Engineer: The target is a Txe/YoeB family addiction module toxin from Porphyromonas: MFQILFSQRAESDYDFITKNWSQASVRKVIKLLTEIEQDPRVGTGKPEQLKHYKDKEIWSRRIDKKNRLIYSIDNDEVLVILISMIGHYADK

The starting design is an antibody Fv: VH: QVQLVQSGAEVKKPGASVKVSCKASGYTFTDSLINWMRQAPGQGLEWMGWINAENGGTTYADKFQGRVTFTLDTSISTAYMELSRLRSDDTAVYYCARKLIRVFGKDLDYWGQGTLVTVSS VL: DVVMTQSPLSLPVTLGQPASISCRSSQSLLKRNAILRLHWYLQKPGQSPQLLIYLKSVRASGVPDRFSGSGSGTDFTLKISRVEAEDVGVYYCMQNSQGRLTFGQGTKLEIK

Backbone model:
Amino acid sequence: MFQILFSQRAESDYDFITKNWSQASVRKVIKLLTEIEQDPRVGTGKPEQLKHYKDKEIWSRRIDKKNRLIYSIDNDEVLVILISMIGHYADK
Amino acid sequence: QVQLVQSGAEVKKPGASVKVSCKASGYTFTDSLINWMRQAPGQGLEWMGWINAENGGTTYADKFQGRVTFTLDTSISTAYMELSRLRSDDTAVYYCARKLIRVFGKDLDYWGQGTLVTVSS
Amino acid sequence: DVVMTQSPLSLPVTLGQPASISCRSSQSLLKRNAILRLHWYLQKPGQSPQLLIYLKSVRASGVPDRFSGSGSGTDFTLKISRVEAEDVGVYYCMQNSQGRLTFGQGTKLEIK
Repeated sequence: MFQILFSQRAESDYDFITKNWSQASVRKVIKLLTEIEQDPRVGTGKPEQLKHYKDKEIWSRRIDKKNRLIYSIDNDEVLVILISMIGHYADK
Repeated sequence: QVQLVQSGAEVKKPGASVKVSCKASGYTFTDSLINWMRQAPGQGLEWMGWINAENGGTTYADKFQGRVTFTLDTSISTAYMELSRLRSDDTAVYYCARKLIRVFGKDLDYWGQGTLVTVSS
Repeated sequence: DVVMTQSPLSLPVTLGQPASISCRSSQSLLKRNAILRLHWYLQKPGQSPQLLIYLKSVRASGVPDRFSGSGSGTDFTLKISRVEAEDVGVYYCMQNSQGRLTFGQGTKLEIK
């Protein structure tokens, strides 16, 4: 299983989400994190590798129409770093 | 319904051992870690360690290393905690609680009813 | 070991008023536990502990929305917006550092 760490932005986004979003949406985020912990490349939310990043493996999953869970995978450390959860990150 | 049902109260003398059972129902036992905690009278909760019901792996808190042993009988969905060389300050209520291995971050979501162990001379 | 320190240890509250319980870790949880592995439990009189808040701020199933959790780094807070009689008991914070768990000392909430 992968260890999940939060960047400062991901933590800020998480705090906003748990305060302001519906409980159903919060549970969707937790379900995505559950899936990422087990296999960060497979699951719901249409996991997609973002190809514009040098020397980093960056992935995206849909939370809803406006929001994506963005994260990096470090296979050597068996680690996922959550980058952001609010908005779209992927258009570069 | 998820339940963890523990064995009944025990009275022991110093130097003896006690074995507390924790029987799980309402979910797949082998998908979980079983954690053990204790609570001395009027005191807070203290973690003792866990056993992985999937593979039998264990982790013991440093304070209990060498005195506590966790075991399983997966055929009856039961975890056991055995504490040896009992002292009067081991008098406490002992709890089991689960962590589903494949659920992110939801630790100790169901607890047993507790087992009072009294160690008196 | 990560030590969890709760404040206050005793919390008498007037029914219907807000309550706030602090929990402080001896080390930043950000790097060790993904910050989110901070949980709150309630032990009602004569009962086993029950999960109240997990992952810092997610309410467990059946927990009313008057309960909320927040915090960052070393400082975490549980708030009850309006205390009800059923909220009486001892509140514990707990952290999970790479599979090694530690609890705060507990905060006894009573109606005065």

How does it sit?

Analyst: All structures and binding effects here are computed, not measured. Numbering is sequential along each chain; binder residues carry VH or VL, and the rest are the target's.

In CDR-H3, VH F104 rests against I4, L33 and T34, and VH R102 against M1 and Q38, with backbone hydrogen bonds to T34 and Q38 respectively. In CDR-L1, VL A34, I35 and L36 cover the target's L5, F6 and Y14, while VL R37 pairs with E37. In CDR-L2, VL K56 forms salt bridges with E11 and D15, and VL V58 meets V26. Hydrogen bonds link the VL L55 backbone to Y14, VL S57 to T18, and framework VL S72 to E11.

Engineer: Does the first trial, VH R102I with VH V103S, improve the fit?

Analyst: No, predicted binding worsens. Isoleucine only grazes M1 and Q38, and the backbone bonds to Q38 and T34 both disappear. Serine, like the valine before it, contributes little contact. The loop seems less well seated.

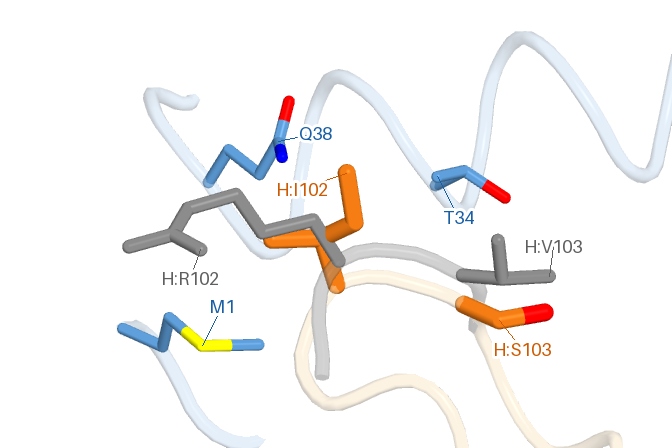
VH R102I and V103S, with old side chains gray, new ones orange, and target M1, T34 and Q38 blue. Only one of the repeated predictions is pictured each time, with dashes for its possible hydrogen bonds; only those that persist from model to model count as bonds in the text.

Engineer: Which binds more tightly, VH F104L with VL K56N, or the starting design?

Analyst: The starting design, by a wide predicted margin. The variant cannot be placed reliably. Neutral asparagine cannot keep the salt bridges to E11 and D15, and leucine offers less surface to I4, L33 and T34, so either might contribute.

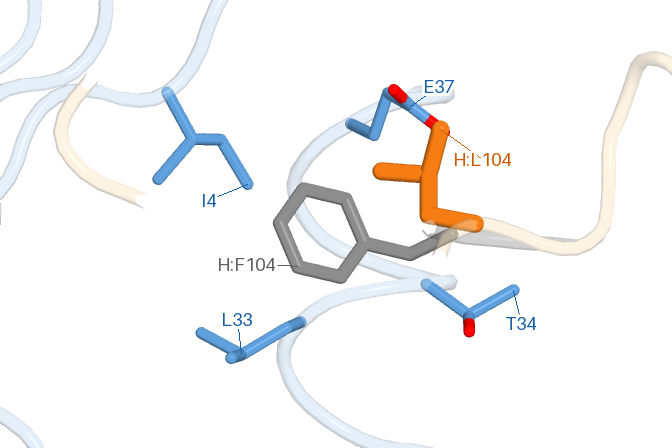
VH F104L overlaid on the earlier pose, with target I4, L33, T34 and E37.

Engineer: Would VH R102L with VL V58M disrupt binding?

Analyst: Yes, modelled binding weakens. Leucine loses arginine's hold on M1 and Q38, while methionine keeps V26 and adds T18. New contacts with Q3 and L5 apparently fail to compensate, as VL I35 also leaves F6 and VL S72 loses its bond to E11.

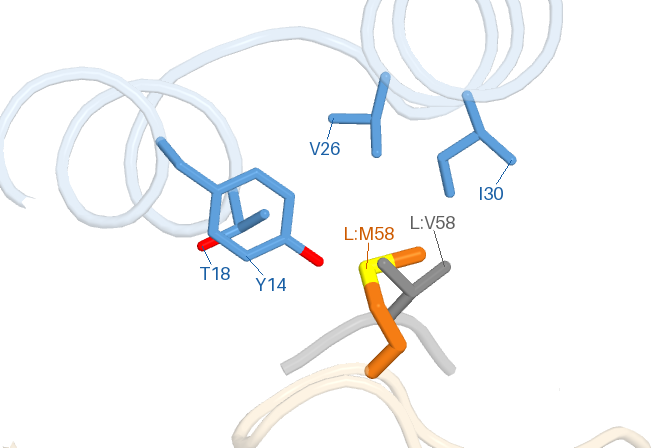
VL V58M with target Y14, T18, V26 and I30.

Engineer: What do VH I101L, VH R102T and VL L55Y do to complex formation?

Analyst: It is predicted to be strongly disfavoured. VH R102 and VL L55 make backbone bonds to Q38 and Y14 beforehand, while VH I101 just brushes M1. With no dependable pose afterwards, the cause stays open.

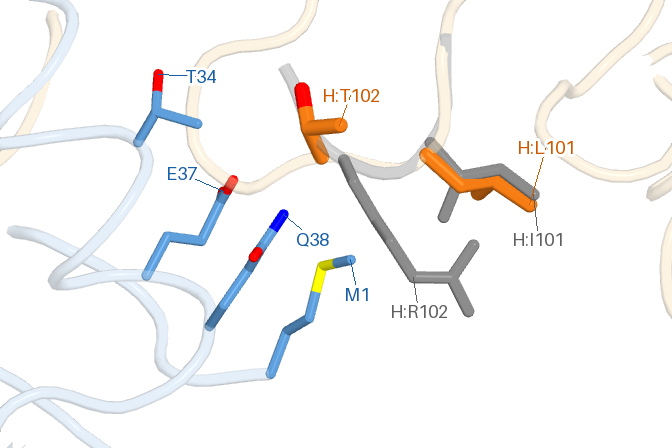
VH R102T and I101L overlaid on the earlier pose, with target M1, T34, E37 and Q38.

Engineer: True or false: VH I101V, VL L36I and VL S57Q together change binding very little.

Analyst: False; predicted binding deteriorates sharply, and the pose is uncertain. Glutamine may be too long to reproduce serine's hydrogen bond to T18, and isoleucine's branching may fit poorly against F6 and Y14.

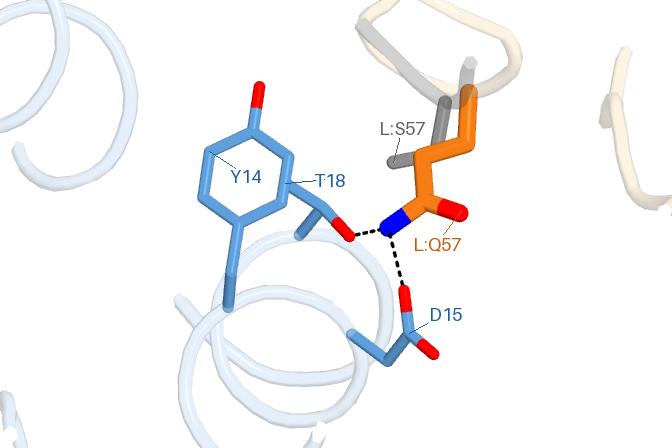
VL S57Q with target Y14, D15 and T18.

Engineer: Would VH F104L with VL A34F compromise the binder's hold?

Analyst: Unlikely; the predicted hold stays about the same. Leucine keeps L33 and T34 but loses I4 and the backbone bond. The new phenylalanine extends from L5 to Q3 and L79, and VL N33 hydrogen-bonds to F6 as VL L36 leaves it. Gains may offset losses, and the starting design is retained.

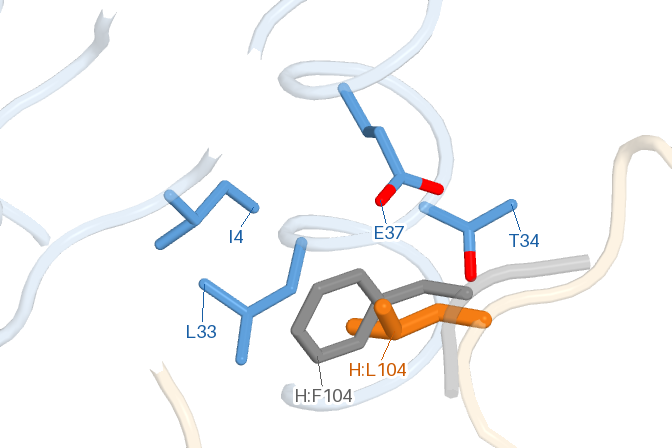
VH F104L with target I4, L33, T34 and E37.

Engineer: Do VH L100P, I101V and R102K improve complementarity?

Analyst: Yes, predicted binding improves, and all three carry forward in the best design so far. The contacts do not explain why: proline makes no steady contact, valine and lysine only skim the target, and VL L36 loses F6. Proline might favour a useful loop shape while lysine preserves the charge, but no substitution is isolated.

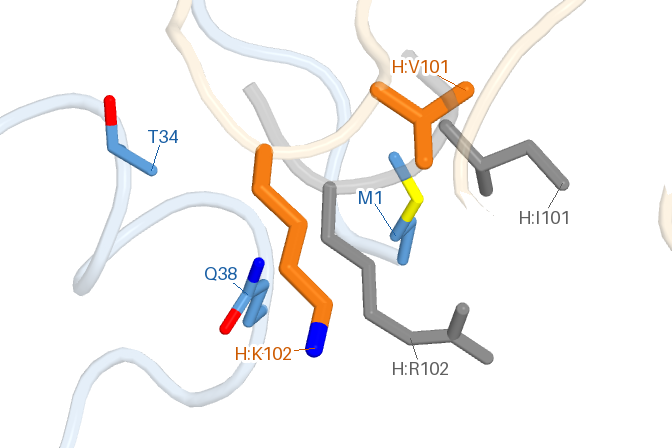
VH R102K and I101V with target M1, T34 and Q38.

Engineer: Which binds more tightly, that design or its variant with VH V103L, VL N33D and VL R59K?

Analyst: That design is predicted to bind far better; the variant has no trustworthy pose. VL N33 hydrogen-bonds to Q3, and aspartate's side chain cannot act as a donor, which may matter. The other two positions start with only faint contacts.

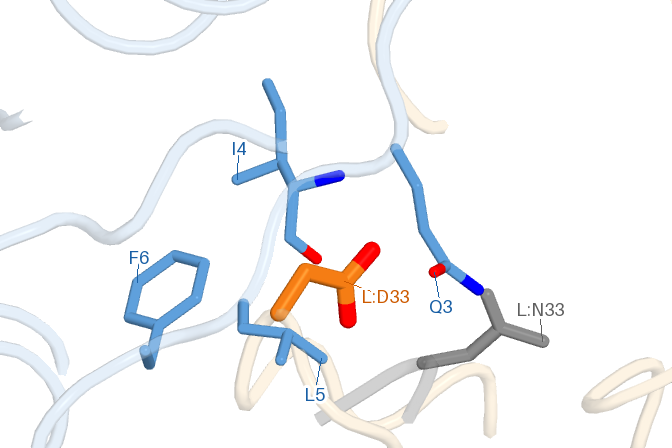
VL N33D overlaid on the earlier pose, with target Q3, I4, L5 and F6.

Engineer: Would VL K31I, A34I and L36H disturb binding?

Analyst: Yes, computed binding is weaker, despite added contacts. VL I34 reaches Q3 as well as L5, histidine hydrogen-bonds to E11 where leucine only grazes it, and VL position 31 still makes no steady contact. The contacts leave this loss unexplained.

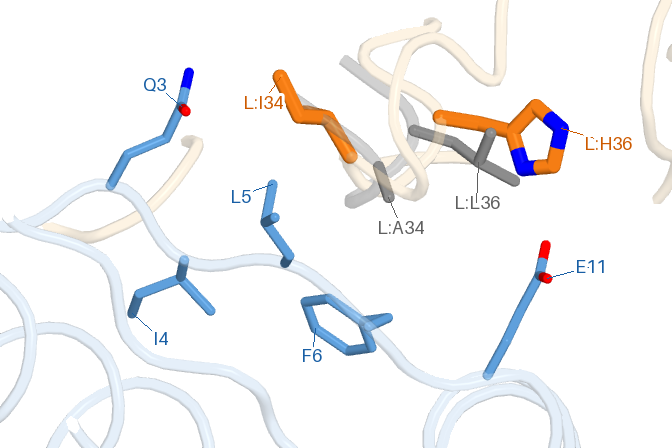
VL A34I and L36H with target Q3, I4, L5, F6 and E11.

Engineer: How does complex formation fare with VH L33Y and VH K102I?

Analyst: It is predicted to be heavily disfavoured, with no reliable placement. VH L33 has no steady contact, and VH K102 only brushes T34 and Q38, so lost charge or altered loop shape seems likelier than lost packing.

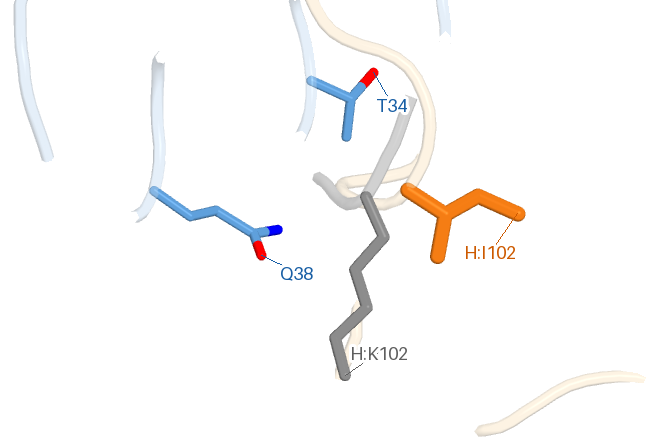
VH K102I overlaid on the earlier pose, with target T34 and Q38.

Engineer: True or false: VH K102A, VL I35N and VL L36I make little difference.

Analyst: False; modelled binding deteriorates greatly. The trial removes the lysine's charge, replaces an isoleucine lying against F6 and Y14, and reshapes its neighbour near E11. The pose is too uncertain to show which matters.

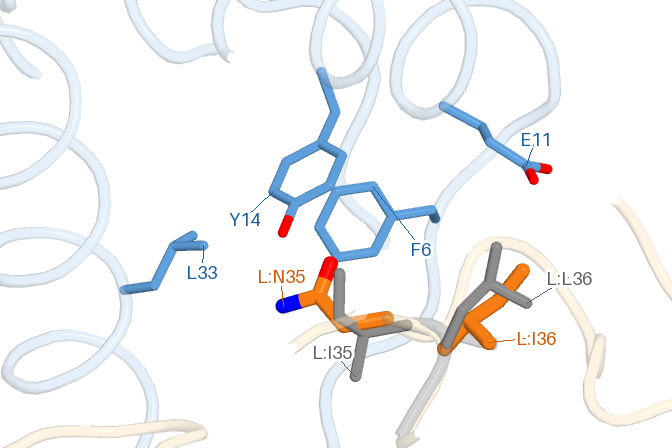
VL I35N and L36I overlaid on the earlier pose, with target F6, E11, Y14 and L33.

Engineer: Would VH K102Q, VH F104L and VL R59S loosen the hold?

Analyst: Yes, severely, according to the prediction, which yields no credible pose. The ring against I4, L33 and T34 goes, along with positive charges near Q38 and Q23. VH F104L is tolerated alongside VL A34F, so it cannot simply take the blame.

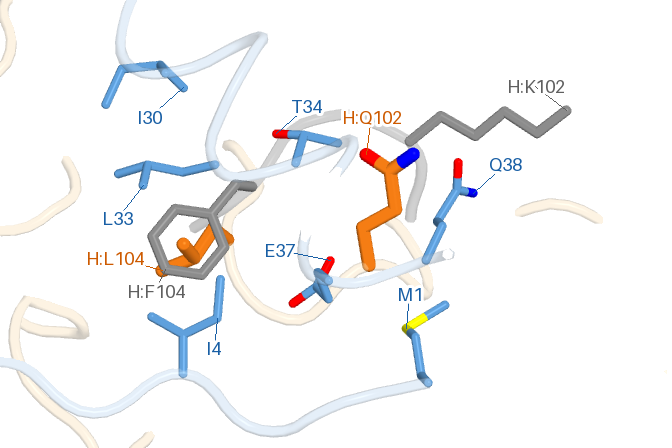
VH F104L and K102Q with target M1, I4, I30, L33, T34, E37 and Q38.

Engineer: Do VL R32L and V58E improve the interface?

Analyst: No, predicted binding is far worse, and the placement is unresolved. VL R32 only skims Q3 and L5, but VL V58 lies against V26. Putting a carboxylate on that nonpolar surface is plausibly costly.

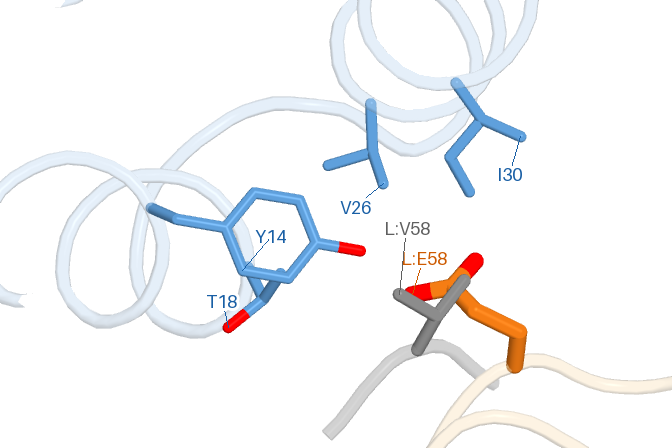
VL V58E with target Y14, T18, V26 and I30.

Engineer: Which binds more tightly, the variant with VL L30V and I35S, or the best design so far?

Analyst: The variant is predicted to, and both substitutions carry forward. Serine trades packing against F6 and Y14 for a hydrogen bond to E11, which VL position 30 still only grazes. VH F104 and VL L36 now both meet F6, and VL N33 replaces VL A34 against L5. The smaller residues may let their neighbours settle closer.

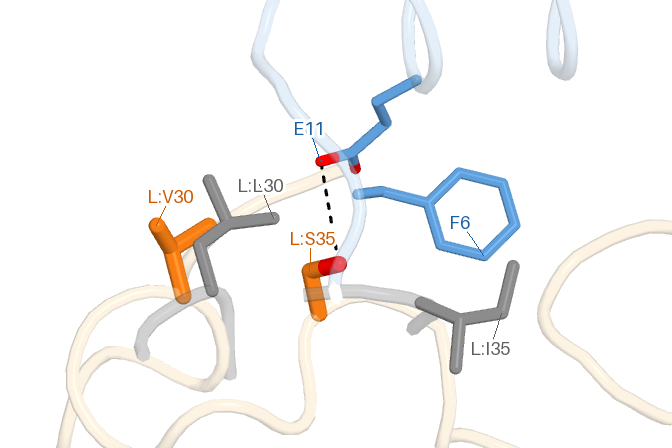
VL I35S and L30V with target F6 and E11, the old binder overlaid on the new pose.

Engineer: Would VH K102R, VH V103D and VL R32S disrupt binding?

Analyst: Yes, binding is expected to weaken. These positions make faint contact at most, before or after, but VH F104 loses F6 and VL L36 loses its packing against E11. The effect may therefore be indirect.

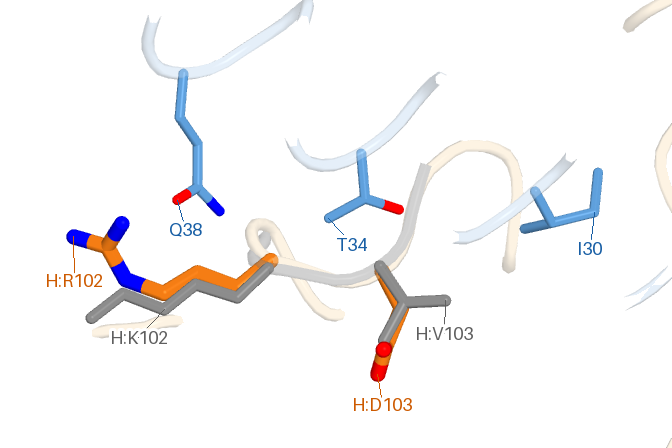
VH K102R and V103D with target I30, T34 and Q38.

Engineer: What is the outlook for complex formation with VH V103M and VL R59N?

Analyst: It is predicted to be disfavoured. Methionine loses valine's light contact with I30, while asparagine brushes Q23 as arginine does. Again VH F104 leaves F6 and VL L36 leaves E11, suggesting that VH V103 helps position the neighbouring ring.

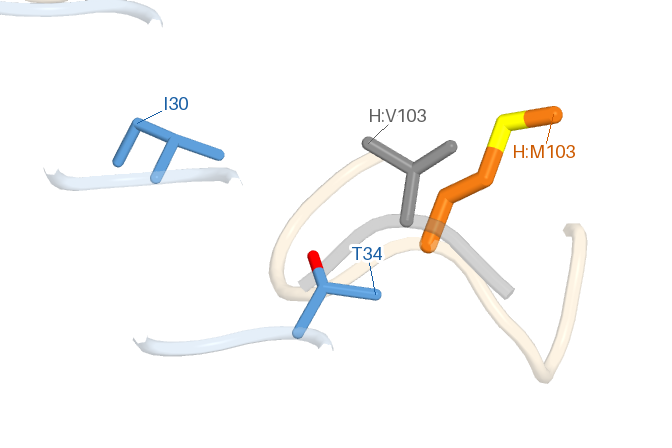
VH V103M with target I30 and T34.

Engineer: True or false: VH K102Y with VL V30L changes binding very little.

Analyst: False; predicted binding falls steeply. Tyrosine sits more closely against Q38 than lysine does, and VL position 30 still skims E11, so the contacts offer no explanation. Every trial with an uncharged VH position 102 fares worse, hinting that charge matters, though other substitutions always accompany it.

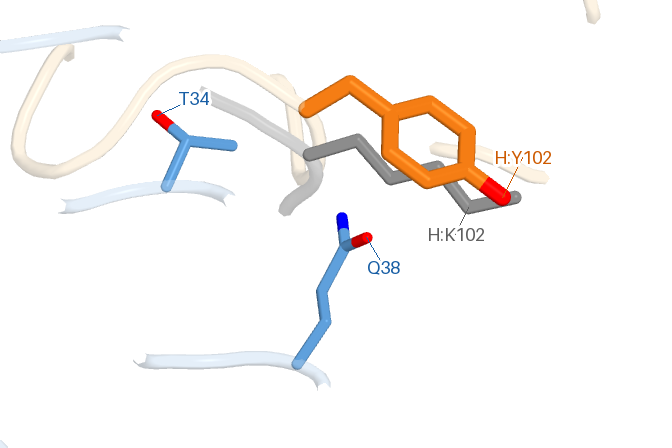
VH K102Y with target T34 and Q38.

Engineer: Which design is best overall?

Analyst: The one carrying VH L100P, I101V and R102K with VL L30V and I35S. It is predicted to bind far better than the start, with a confidently modelled interface: VH: QVQLVQSGAEVKKPGASVKVSCKASGYTFTDSLINWMRQAPGQGLEWMGWINAENGGTTYADKFQGRVTFTLDTSISTAYMELSRLRSDDTAVYYCARKPVKVFGKDLDYWGQGTLVTVSS VL: DVVMTQSPLSLPVTLGQPASISCRSSQSLVKRNASLRLHWYLQKPGQSPQLLIYLKSVRASGVPDRFSGSGSGTDFTLKISRVEAEDVGVYYCMQNSQGRLTFGQGTKLEIK

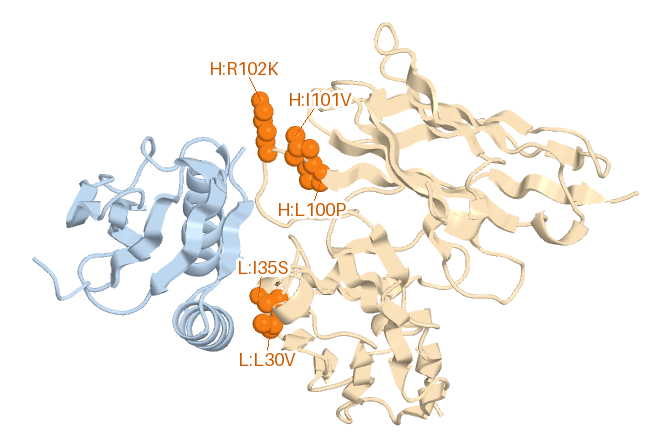
The final complex, with the target pale blue, the binder pale orange and side chains that differ from the start as orange spheres.

Engineer: What does this target want from a binder?

Analyst: The predictions favour nonpolar contacts supported by polar ones. Aromatic VH F104 covers I4, F6, L33 and T34, while VL L36 lies against F6, E11 and Y14. VL N33 meets L5, and compact, nonpolar VL V58 meets V26. Positive VL K56 pairs with E11 and D15, small polar VL S35 and VL S57 hydrogen-bond to E11 and T18 respectively, and the VL L55 backbone bonds to Y14.

They also favour keeping VH K102 and VH V103, despite their sparse contacts. They lean against uncharged residues at VH 102 or VL 56, acidic ones at VH 103, VL 33 or VL 58, and isoleucine at VL 36. Because every trial combines substitutions, each single-position preference remains an inference.